# Nanobody design against a Streptococcus equi DUF1700 protein

Target, the DUF1700 domain-containing protein of Streptococcus equi (possibly one domain of it): MTKQDFLDKLKQQINHLPQKDYQEIIDHFTEYFDEAGPDHEQAILKELGNPEDIAKELLKALDLPEKNRRR

Starting nanobody, numbered sequentially along the chain: QVQLVESGGGLVQAGGSLRLSCTASGRTGGIFLYAWFRQAPGKEREFLATVRQRNGRTYYMDSVKGRFTISRDKGKNTVYLQMDSLKPEDTAVYYCTAIQFGPGFTMYWGQGTQVTVSS

All structures and effects on binding here came from prediction rather than measurement, and are at best reasonable guesses.

## Step 1: Gly102 to Thr and Met107 to Glu

Changing Gly102 to Thr and Met107 to Glu, both in the binder's CDR3, was predicted to weaken binding greatly. Gly102 had grazed the target's Tyr32, Glu47 and Leu48, while Met107 had made no consistent contact. The variant could not be placed reliably on the target, and this step alone could not show which substitution was responsible. The starting nanobody remained the working design.

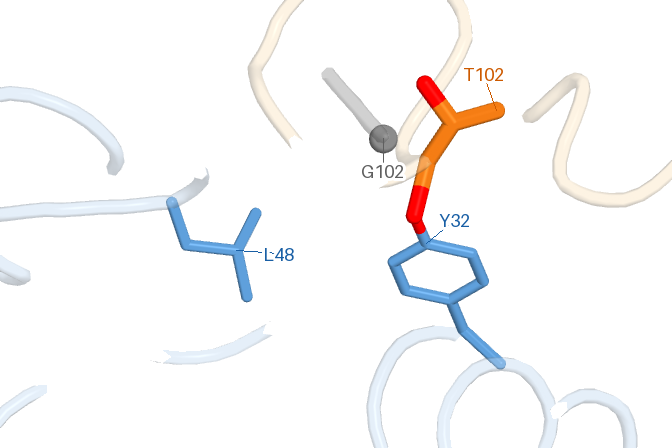
Gly102 to Thr near the target's Tyr32 and Leu48, with the old side chain in gray, the new one in orange and target residues in blue. The close-ups each come from a single predicted structure, whose polar contacts are dashed; only those that persist from model to model count as bonds in the text.

## Step 2: Gly102 to Thr

With Gly102 to Thr alone, computed binding went down sharply. The light contact with the target's Tyr32, Glu47 and Leu48 gave way to an uncertain binding position. Threonine is branched and allows fewer backbone conformations than glycine, so it may not have fitted the loop as it then stood. It was not kept.

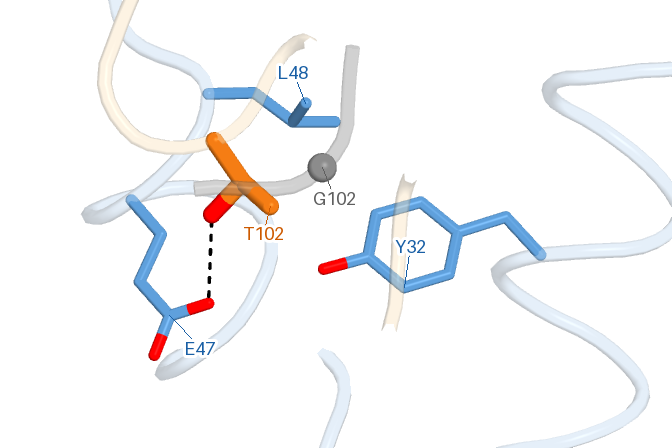
Gly102 to Thr, shown with the target's Tyr32, Glu47 and Leu48.

## Step 3: Leu33 to Glu

Leu33 to Glu, in CDR1, was computed to be highly unfavorable and was dropped. The leucine had only brushed the target's Ala61, and no dependable complex emerged with glutamate. A charge beside a nonpolar surface can be costly unless it finds a partner, which may have been the difficulty here.

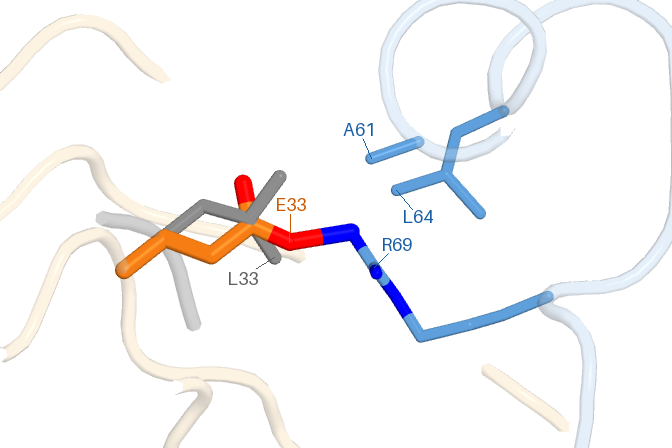
Leu33 to Glu, shown with the target's Ala61, Leu64 and Arg69.

## Step 4: Phe105 to Val

The variant carrying Phe105 to Val, in CDR3, was predicted to bind much worse. The phenylalanine ring had rested against the target's Glu57, and with the smaller valine the binder had no well-defined placement. This version of the loop may have relied on the ring for support, so Phe105 stayed.

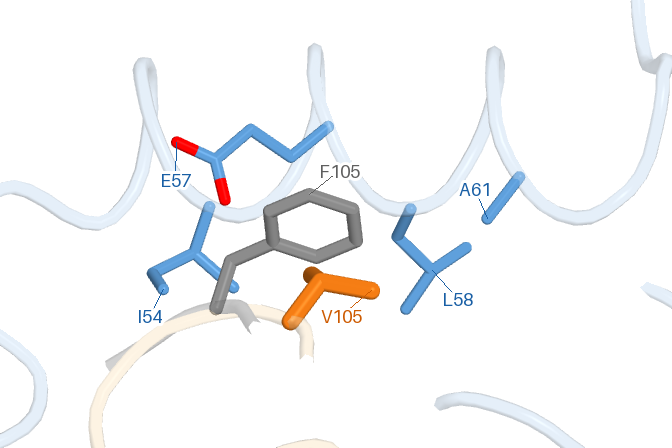
Phe105 to Val, shown with the target's Ile54, Glu57, Leu58 and Ala61.

## Step 5: Met107 to Glu

Met107 to Glu by itself was predicted to strengthen binding. Neither side chain touched the target consistently, so the contacts did not explain the gain. The result did suggest that Thr102 had caused the loss in step 1. The Glu107 variant became the working design.

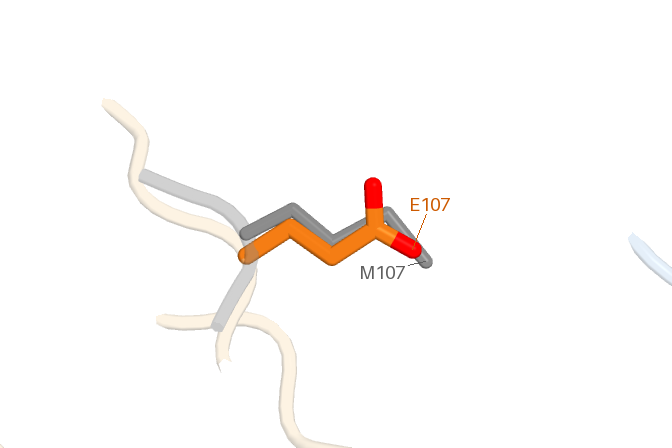
Met107 to Glu, with no target residue close enough to be drawn.

## Step 6: Arg27 to Lys and Arg52 to Lys

Replacing Arg27 in CDR1 and Arg52 in CDR2 with Lys gave a variant that underperformed the working design by a wide margin in silico. Arg27 had formed a hydrogen bond with the target's Tyr32 and a salt bridge with its Glu47, whereas Lys27 made no lasting contact. Arg52 had paired with the target's Asp21 and Glu24, but Lys52 reached only Glu24. The binder's Phe32 also lost the target's Leu62, and its Phe101 lost the target's His28 and Glu57.

Lysine keeps the charge but lacks arginine's broad guanidinium group, which can engage several partners at once. That may explain the decline, although the blame could not be divided between the positions. Both arginines were retained.

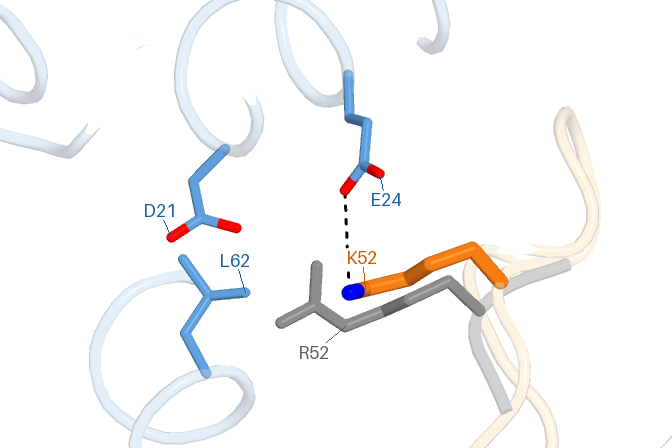
Arg52 to Lys, shown with the target's Asp21, Glu24 and Leu62.

## Step 7: Leu33 to Glu and Gly102 to Thr

Combining Leu33 to Glu with Gly102 to Thr left computed binding about level. The binder shifted on the target: Glu33, in place of the leucine that had skimmed the target's Ala61, formed a salt bridge with its Arg69. Thr102 lay loosely by the target's Glu47, Ile54 and Glu57. The binder's Phe47 gained contact with the target's Arg69, and its Tyr59 and Met61 with the target's Glu66.

In exchange, the binder's Gly30 lost its backbone hydrogen bond to the target's His28, and its Phe32 left the target's Glu24 and Ile25. The new position apparently accommodated two substitutions that had each been damaging in the starting nanobody, but with no net benefit. Neither was carried forward.

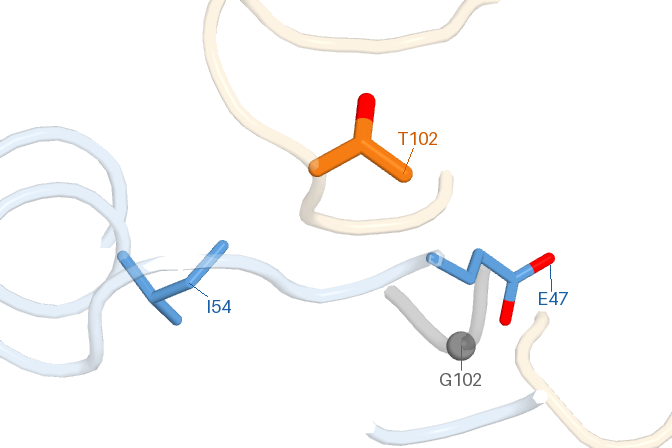
Gly102 to Thr near the target's Glu47 and Ile54, with the old binder laid onto the new pose.

## Step 8: Gly102 to Thr and Phe105 to Val

Gly102 to Thr together with Phe105 to Val was predicted to bind far worse than the working design. Gly102 had lain near the target's Tyr32, Glu47 and Leu48, and Phe105 against its Glu57, but the variant yielded no trustworthy complex to compare. Neither substitution compensated for the other, even with the binder's Glu107 present, and the pair was discarded.

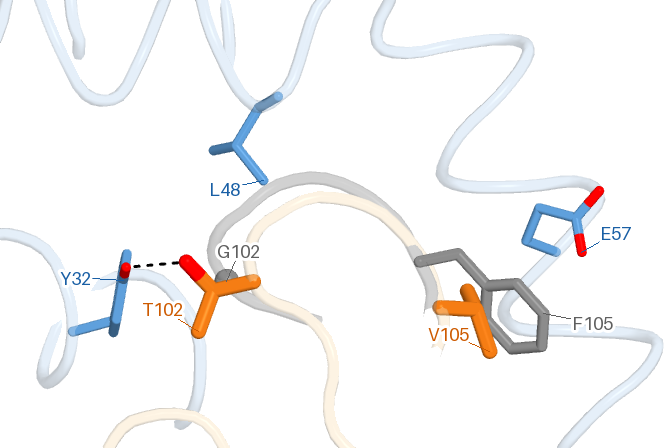
Gly102 to Thr and Phe105 to Val, shown with the target's Tyr32, Leu48 and Glu57.

## Step 9: Arg54 to Leu

Computed binding fell steeply when Arg54, in CDR2, was changed to Leu. The arginine had lain along the target's Asp27 and formed a salt bridge with its Glu31. With leucine, the binder's position became uncertain. A shorter, nonpolar side chain offers nothing to those carboxylates, which probably accounted for the loss. Arg54 stayed.

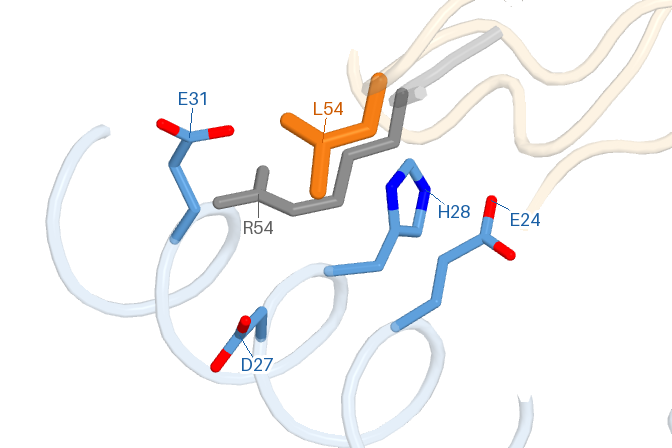
Arg54 to Leu, shown with the target's Glu24, Asp27, His28 and Glu31.

## Step 10: Phe101 to Leu

Phe101 to Leu, in CDR3, was computed to be strongly unfavorable. The ring had spanned the target's Phe29, Ile54, Glu57, Leu58 and Ala61. Leucine kept the backbone hydrogen bond to the target's His28 and nestled against His28, Phe29 and Leu58, but no longer reached the others.

The binder's Pro103 and Phe105 picked up the target's Glu47 and Ala61, respectively. However, hydrogen bonds were lost from the binder's Asn55 to the target's Glu24 and between the backbones of the binder's Gly104 and the target's Glu47. Leucine alone seemed to leave this largely hydrophobic patch underfilled, and the working design was unchanged.

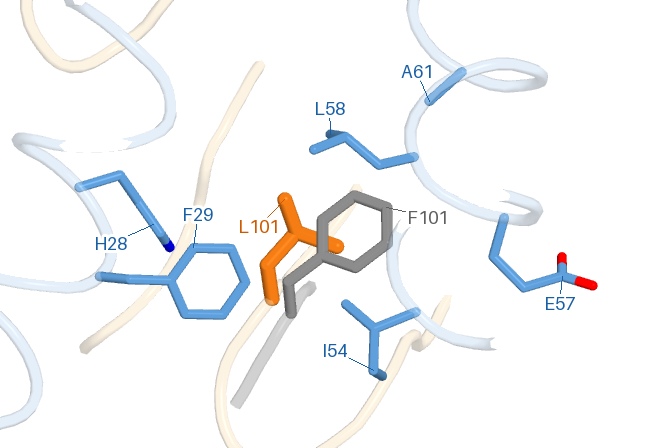
Phe101 to Leu, shown with the target's His28, Phe29, Ile54, Glu57, Leu58 and Ala61.

## Step 11: Asn55 to Ser

Asn55 to Ser, in CDR2, made little difference to predicted binding. Serine preserved the hydrogen bond to the target's Glu24, although both this position and the binder's Phe32 stopped resting against that residue. A small hydrogen-bond donor appeared to be enough. With nothing gained, Asn55 was retained.

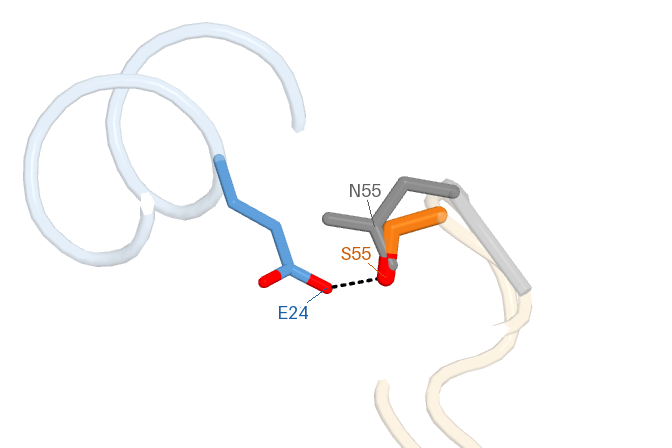
Asn55 to Ser, shown with the target's Glu24.

## Step 12: Arg54 to Lys

Arg54 to Lys was predicted to weaken binding and was not adopted. Lysine kept both the contact with the target's Asp27 and the salt bridge to its Glu31, and the binder's Phe32 and Leu33 even gained contact with the target's Ala61. The contacts therefore did not explain the decline. It was milder than with leucine, suggesting that positive charge supplied part of the benefit and arginine's shape the rest.

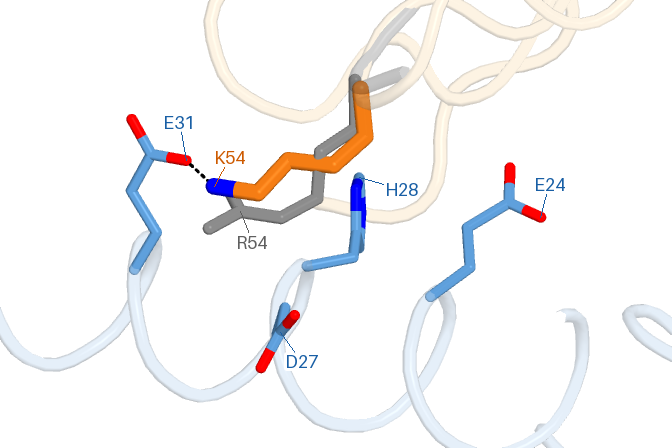
Arg54 to Lys, shown with the target's Glu24, Asp27, His28 and Glu31.

## Step 13: Phe101 to Leu and Gly102 to Thr

The combination of Phe101 to Leu and Gly102 to Thr outperformed the working design in silico. Leu101 sat against the target's His28, Phe29 and Leu58, giving up the ring's wider reach and the backbone hydrogen bond to His28. Where glycine had made only glancing contact, Thr102 now hydrogen-bonded to that histidine and pressed against the target's Phe29 and Tyr32.

The binder's Met61, Pro103 and Phe105 gained contact with the target's Pro65, Glu47 and Leu58, respectively. The binder's Arg27 lost its salt bridge to the target's Glu47, and its Phe32 lost the target's His28 and Leu62.

Each substitution had been very unfavorable alone in this same background (steps 1 and 10), so the gain belonged to the pair. Plausibly, the smaller leucine made room for threonine, which in turn replaced some of the lost packing. Both entered the working design.

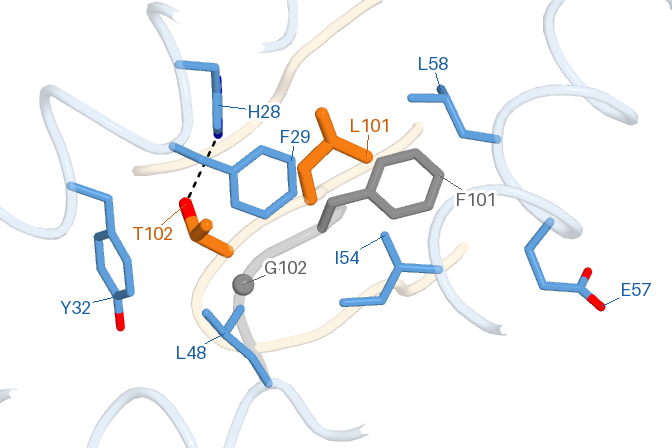
Phe101 to Leu and Gly102 to Thr, shown with the target's His28, Phe29, Tyr32, Leu48, Ile54, Glu57 and Leu58.

## Step 14: Arg57 to Gln

With Arg57 to Gln, in CDR2, computed binding went down. The arginine had formed salt bridges with the target's Asp21 and Glu24, while lying against its similarly charged Lys20. Glutamine kept only the Lys20 contact, and the binder's Asn55 lost its hydrogen bond to the target's Glu24. The salt bridges were apparently worth more than any relief from repulsion, and Arg57 stayed.

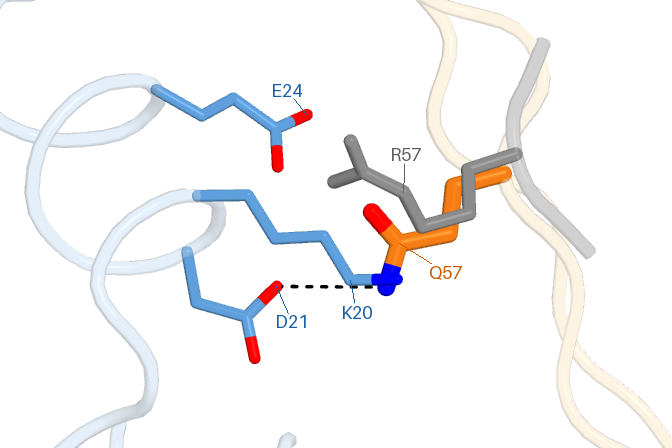
Arg57 to Gln, shown with the target's Lys20, Asp21 and Glu24.

## Step 15: Phe32 to Tyr and Pro103 to Tyr

Changing the binder's Phe32 (CDR1) and Pro103 (CDR3) to Tyr was predicted to weaken binding severely. Phe32 had fitted against the target's Glu24, Ile25 and Leu58, and Pro103 against its Glu47. No credible arrangement was found for the variant. A hydroxyl may have been unwelcome in the mostly nonpolar site, or losing proline may have loosened the loop, but neither substitution was tested alone. Both were dropped.

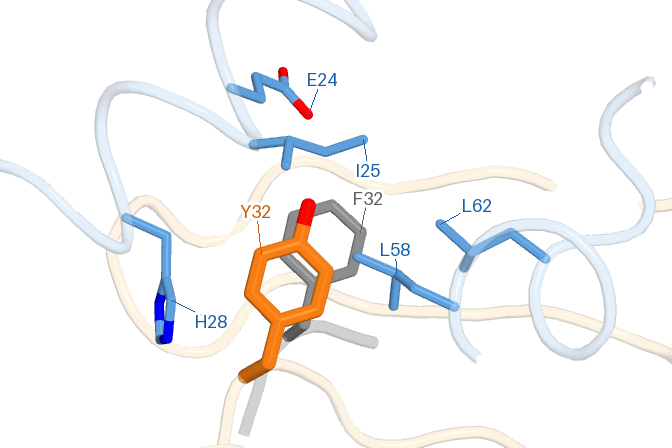
The binder's Phe32 to Tyr, shown with the target's Glu24, Ile25, His28, Leu58 and Leu62.

## Step 16: Phe105 to Val

Phe105 to Val, made in the working design with Leu101, Thr102 and Glu107, was computed to be favorable. Valine kept the ring's contacts with the target's Glu57 and Leu58. The binder's Phe32 regained the target's His28 and Leu62 while leaving Leu58, and the binder's Leu33 also reached Leu62. The binder's Tyr59 and Met61 lost the target's Pro65.

The same substitution had been very damaging in steps 4 and 8, and the variant in step 8 differed from this one only in having Phe101. Valine therefore seemed to need the loop as remodelled with Leu101, where less bulk may have let CDR1 settle differently. Val105 was carried forward.

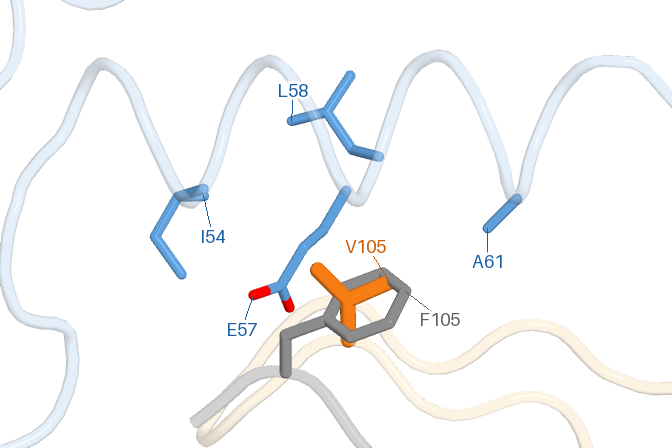
Phe105 to Val, shown with the target's Ile54, Glu57, Leu58 and Ala61.

## Final design

The best design came from step 16 and carried Phe101 to Leu, Gly102 to Thr, Phe105 to Val and Met107 to Glu. It was predicted to bind far better than the starting nanobody, with a confidently modelled interface.

Final sequence: QVQLVESGGGLVQAGGSLRLSCTASGRTGGIFLYAWFRQAPGKEREFLATVRQRNGRTYYMDSVKGRFTISRDKGKNTVYLQMDSLKPEDTAVYYCTAIQLTPGVTEYWGQGTQVTVSS

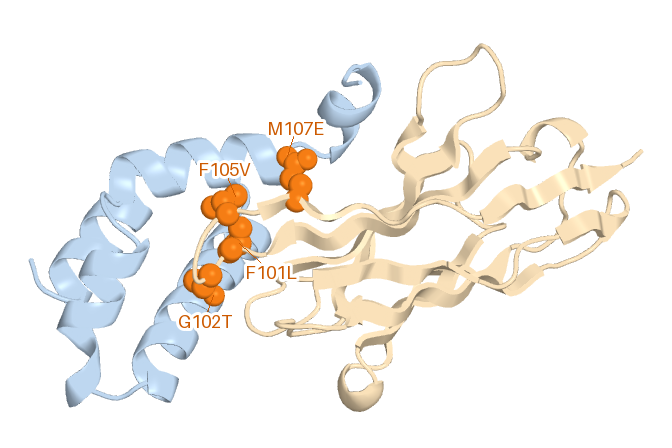
The final complex, with the target in pale blue, the binder in pale orange and the side chains that differ from the start as orange spheres.

## What the target wants from a binder

The predictions favored arginines at binder positions 52, 54 and 57, facing the target's acidic Asp21, Glu24, Asp27 and Glu31. Every variant that replaced one fared worse, even with lysine, although position 52 was changed only alongside position 27. Binder position 55 accepted either asparagine or serine as a hydrogen-bond donor.

The target's His28, Phe29, Tyr32, Glu57 and Leu58 were best matched by a compact CDR3 with Leu101, Thr102 and Val105, the threonine supplying a hydrogen bond to His28. Nonpolar binder residues covered the neighboring surface: Phe32 met the target's Ile25 and Leu62, while Leu33, Phe37 and Phe47 gathered around its Leu64. Glutamate was favored at binder position 107, and in the final model it formed salt bridges with the target's Lys67 and Arg70, though these were not evident when it was introduced.

The predictions argued against removing the CDR2 arginines, placing a charge at binder position 33 on its own, or introducing tyrosines at positions 32 and 103 together. They also argued against treating CDR3 positions as independent: Leu101 and Thr102 were favorable only together, and Val105 only once that pair was in place.